Substitutions in a minibinder against the Zn-dependent peptidase ImmA

The target is the Zn-dependent peptidase ImmA (M78 family) from Propionibacteriales.

Target sequence, possibly a single domain: MAVAHPWRALRSLPGVRVEWSKDDALLQGADAWWYPDQDVILMDARAKQVVKRCALAHELAHRERRDVPCSGRAERRQELAADRWAARWLIGIEPLAEVLRWTSCEVEAATELWVTLHLLRVRLQHLDPAERRYLSRRLSTVP

Starting binder sequence: SDDDDDDLSPEEQERIVAKAEAAVQKAVQRLMDAGDYEEFEDAMAAAIELFRRYRDRLSPKKRARFQRFLRDMLSWPPQ

All structures and binding changes described here are computational predictions rather than experimental observations.

1. With E41F/M44V in place, predicted binding falls relative to the starting design, the initial reference. In the binder's third helix, Phe41 still lies against target His5, Trp7 and Trp114, but lacks the glutamate's salt bridge to target Arg53 and hydrogen bond to the Trp7 backbone. The smaller Val44 keeps methionine's contact with target Trp114. Either substitution could be responsible, and neither is kept.

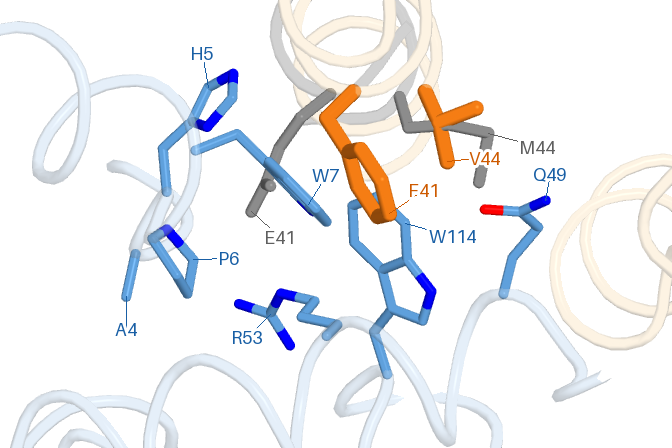
E41F/M44V near target His5, Trp7, Arg53 and Trp114, with old side chains in gray, new ones in orange and target residues in blue. Dashes in these pictures mark polar contacts in a single prediction; a bond that most other predictions lack is treated as absent in the text.

2. The Q67L mutant's modelled grip on the target is tighter than before. In the binder's fourth helix, Gln67 hydrogen-bonds to target Glu112, whereas Leu67 rests against target Glu108 and Thr111. Binder Arg52 also gains a salt bridge to Glu112, so nonpolar packing and a new charged partner may together outweigh the lost bond. This mutant becomes the reference.

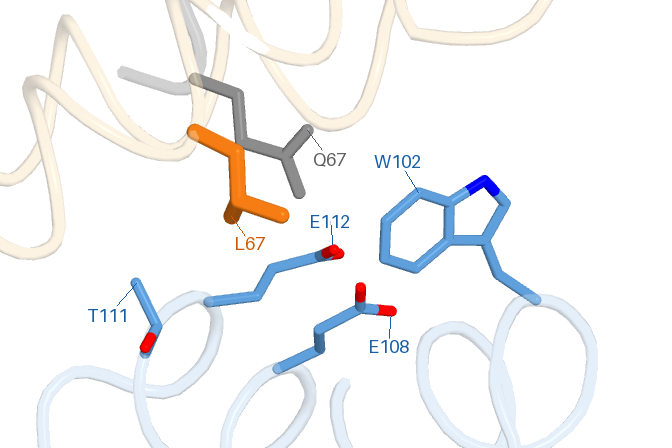
Q67L with target Glu108, Thr111 and Glu112.

3. In the I48R/R52Q mutant, predicted recognition of the target is far poorer than in the reference. Arg48, in the third helix, hydrogen-bonds to the backbone of target Glu112 but gives up isoleucine's contact with target Trp114. Neutral Gln52 only grazes Glu112, without a salt bridge. Both losses are plausible causes, and the pair is discarded.

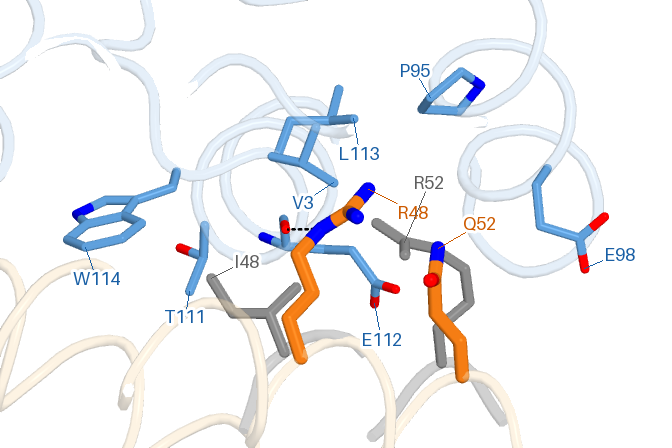
I48R/R52Q with target Glu98, Glu112 and Trp114.

4. Mutant E41D/R52F shows a large loss in computed affinity and is set aside. It shortens the binder acid that reaches target Arg53 and removes the charge that pairs with target Glu112. No reliable bound arrangement emerges, so new contacts cannot be assigned.

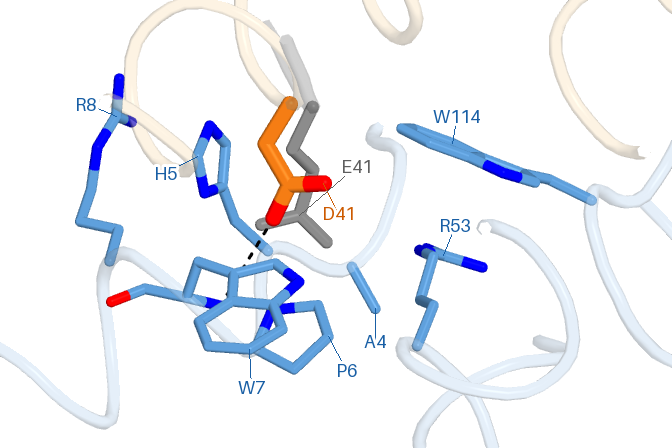
E41D with target His5, Trp7 and Arg53.

5. With L31P/E41R in place, predicted binding drops sharply, and the reference stands. Binder Leu31 only brushes target Gln49, but proline could disrupt the second helix, while Arg41 would bring a positive charge near target Arg53. These remain conjectures, since the binder's placement is again uncertain.

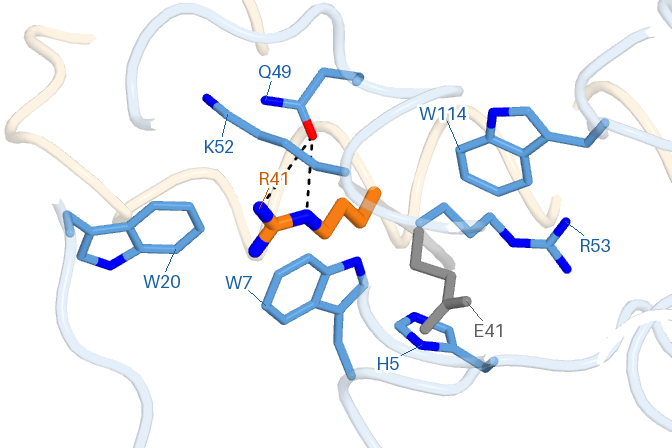
E41R with target Trp7, Lys52 and Arg53.

6. The Y37H/S75N mutant is predicted to hold the target much more tightly than before. His37, in the third helix, preserves tyrosine's packing against target Trp7 and Trp20, but hydrogen-bonds to target Gln49 instead of Lys52. Asn75, like the serine it replaces in the fourth helix, makes only glancing contact. Binder Leu31, Arg63 and Pro77 gain contacts with target Gln49, Trp102 and Lys48, respectively. The substitutions' shares cannot be separated, and both enter the reference.

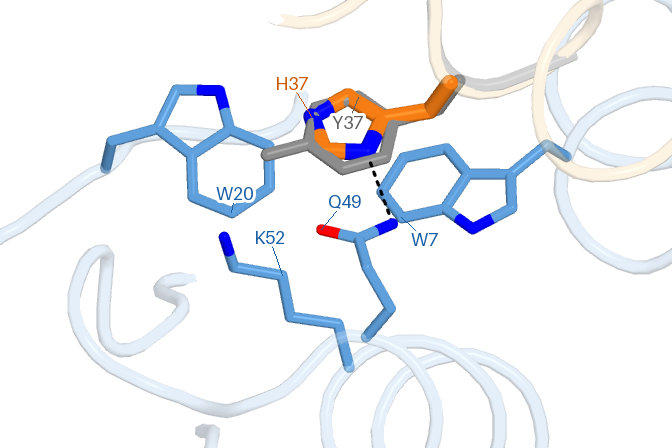
Y37H with target Trp7, Trp20, Gln49 and Lys52.

7. In the R55A mutant, modelled recognition is much weaker than in the reference. Ala55, in the third helix, still touches target Trp102 but cannot form arginine's salt bridge to target Glu112, and binder Arg63 loses its Trp102 contact. A long, positive side chain therefore appears valuable here, and Arg55 stays.

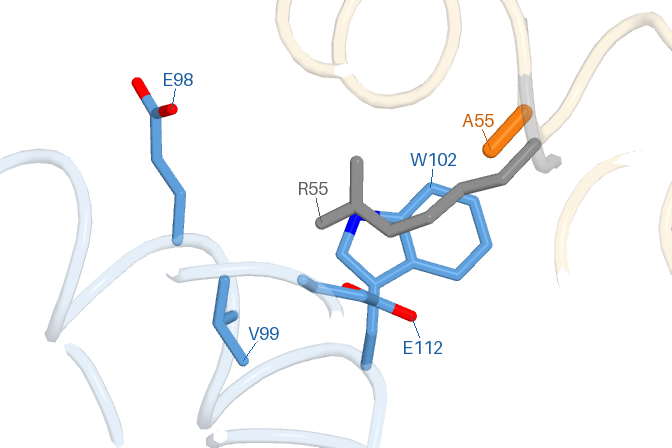
R55A with target Trp102 and Glu112.

8. Mutant A45G/R71Q gives a gain in predicted affinity. In the fourth helix, Arg71 lies against target Val107, whereas Gln71 packs against target Thr111 and hydrogen-bonds to it. Position 45, in the third helix, only skims target Trp114 as either residue. The new bond is a plausible but unisolated cause, and the gain comes despite the loss of binder Arg52's salt bridge to target Glu112. Both substitutions are carried forward.

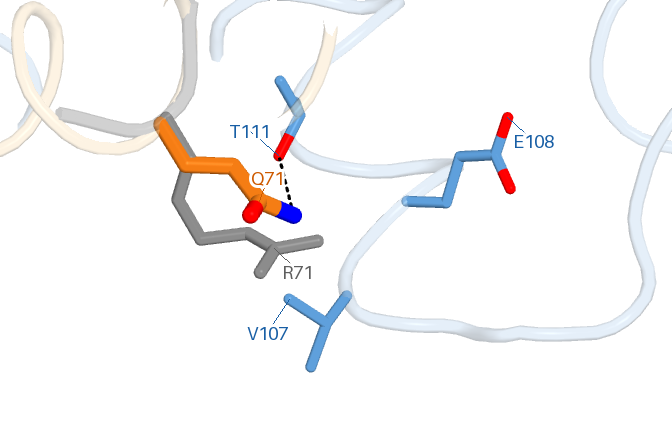
R71Q with target Val107 and Thr111.

9. With H37F in place, computed binding weakens. Phe37 contacts target Trp7, Trp20 and Lys52, but its nonpolar ring cannot reproduce histidine's hydrogen bond to target Gln49. Aromatic packing alone thus seems less suitable than packing combined with that bond, and His37 is retained.

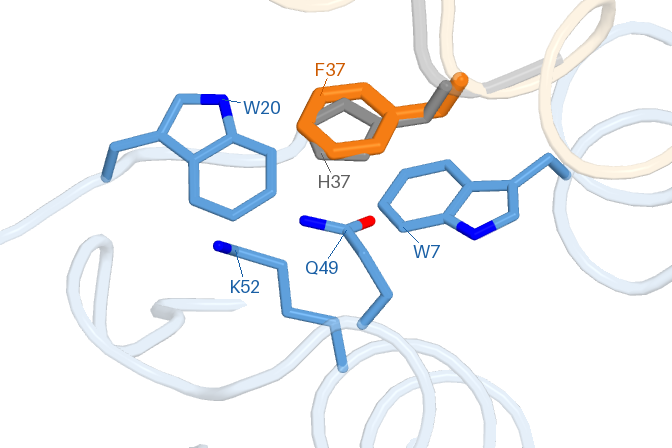
H37F with target Trp7, Trp20, Gln49 and Lys52.

10. The D42E mutant's predicted grip is about as tight as before. In the third helix, Glu42 keeps aspartate's salt bridge to target Arg8 while losing its hydrogen bond and packing with target His5. This suggests that the charge matters more than the His5 contacts. The reference is unchanged.

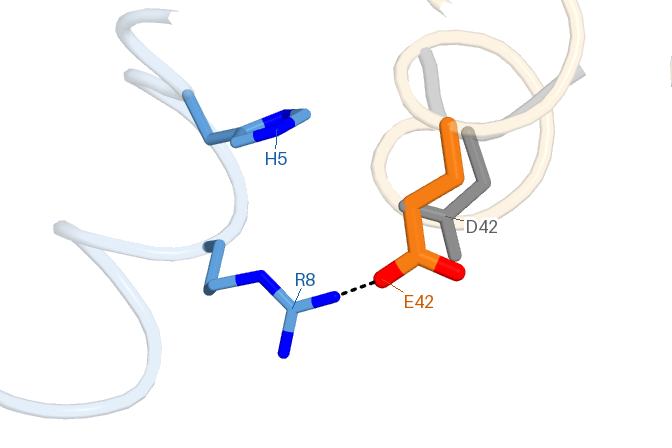
D42E with target His5 and Arg8.

11. In the D56W mutant, predicted recognition is poorer than in the reference. This binder loop position touches target Trp102 as either residue. With tryptophan, binder Arg63 loses contact with Trp102, and binder Arg52 switches its salt bridge from target Glu98 to Glu112. The bulky ring may disturb its neighbours, and Asp56 remains.

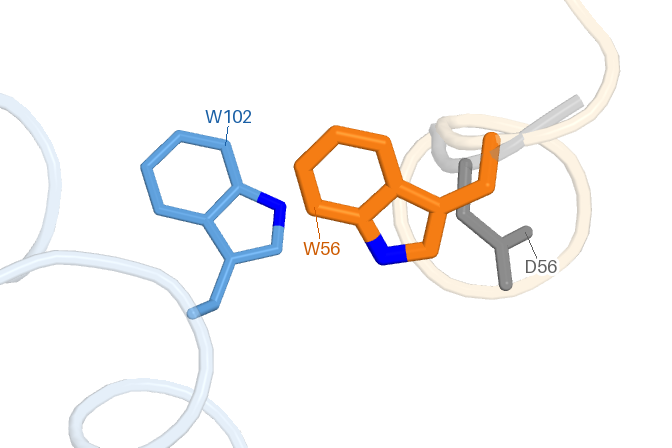
D56W with target Trp102.

12. Mutant D42M shows a loss in modelled affinity and is not kept. Uncharged Met42 scarcely reaches target Arg8 and loses the contacts with target His5. Because glutamate also loses those His5 contacts without penalty, the missing salt bridge is the likelier cause.

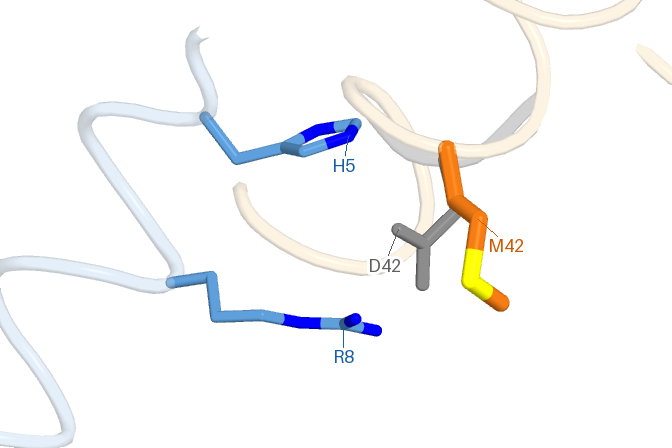
D42M with target His5 and Arg8.

13. With F40S/M73L in place, predicted binding declines. Ser40, in the third helix, has no persistent target contact, whereas phenylalanine lies against target Gln49. Position 73, in the fourth helix, remains marginal to that residue. Binder His37 also loses its bond to Gln49, so weaker support around this glutamine may explain the result, although neither substitution is tested alone. Both are dropped.

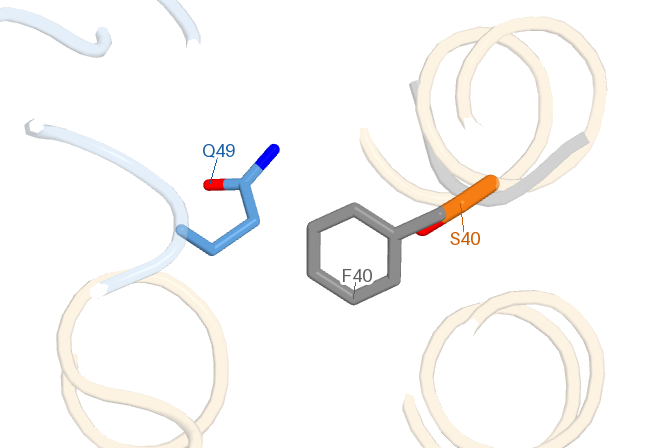
F40S with target Gln49.

14. The W76K mutant's computed hold on the target is far looser than before. In the binder's terminal loop, Lys76 keeps the backbone hydrogen bond to target Gln49 but loses tryptophan's packing against it, and binder His37 again loses its Gln49 bond. The broad ring appears to supply support that a flexible lysine cannot, and Trp76 stays.

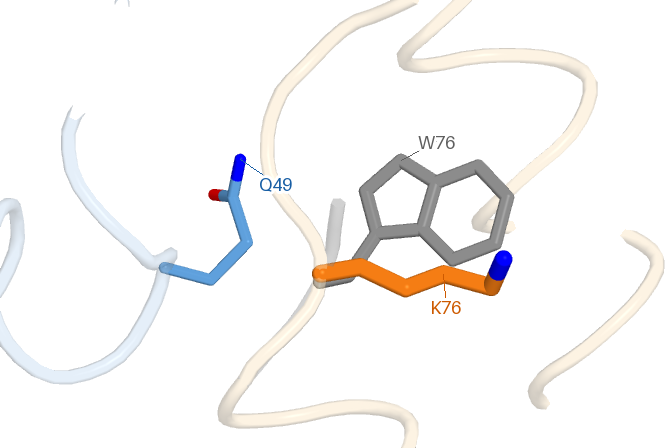
W76K with target Gln49.

15. In the D42T/R52Q mutant, predicted recognition falls below that of the reference. Thr42 has no salt bridge to target Arg8. Gln52 hydrogen-bonds to target Glu112, but gives up arginine's salt bridge to target Glu98 and packing against Pro95 and Val99. Either lost charge could account for the decline, and neither substitution is adopted.

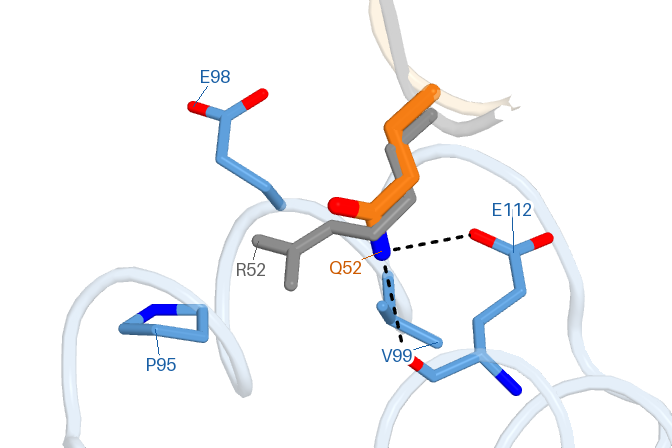
R52Q with target Pro95, Glu98, Val99 and Glu112.

16. Mutant E41A shows essentially no change in predicted affinity. Ala41 still touches target His5 and Trp114, but loses the salt bridge to target Arg53 and the hydrogen bonds to His5 and Trp7. These polar contacts thus appear dispensable, and their loss alone is unlikely to explain mutants 1, 4 and 5, where the replacement itself or its companion substitution may be at fault. The reference keeps Glu41.

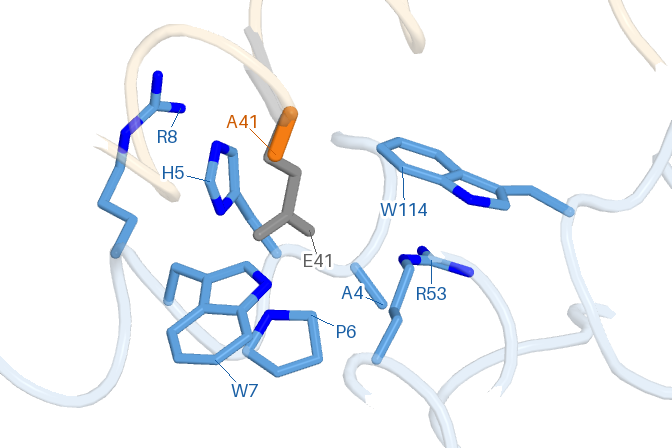
E41A with target His5, Trp7, Arg53 and Trp114.

17. With A64R/W76K in place, modelled binding falls steeply. Position 64, in the fourth helix, has no lasting target contact as either residue, and Lys76 again lacks the packing against target Gln49. W76K alone suffices for a large loss, and Arg64 offers no evident rescue. The pair is discarded.

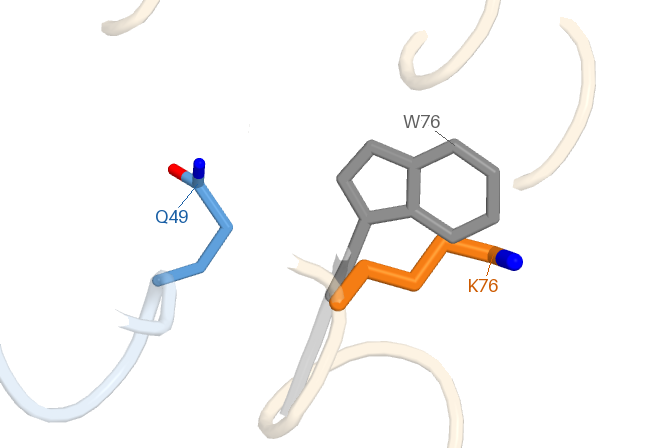
W76K with target Gln49.

The best design overall is mutant 8, which carries Y37H/A45G/Q67L/R71Q/S75N. It is predicted to bind far better than the starting design, with a confidently modelled interface.

Final sequence: SDDDDDDLSPEEQERIVAKAEAAVQKAVQRLMDAGDHEEFEDAMGAAIELFRRYRDRLSPKKRARFLRFLQDMLNWPPQ

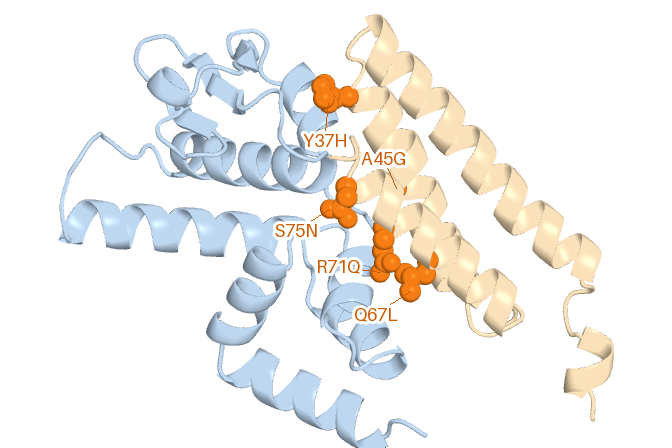
The final complex, with the target in pale blue, the binder in pale orange and side chains that differ from the start as orange spheres.

The predictions favor a binder that surrounds target Gln49, with a hydrogen-bonding ring at position 37, a broad aromatic side chain at 76 and, less certainly, phenylalanine at 40. They favor an acid of either length at binder position 42, facing target Arg8, and arginine at 55, facing target Trp102 and Glu112. Near target Thr111, leucine suits binder position 67, and glutamine probably suits 71. Binder Ile48 against target Trp114 and Arg52 against target Glu98 seem worth preserving, although neither is changed in isolation, while position 41 tolerates alanine despite its many contacts. The changes to avoid, on these predictions, are a purely nonpolar ring at 37, loss of charge at 42, truncation at 55, a bulky ring at 56 and lysine at 76.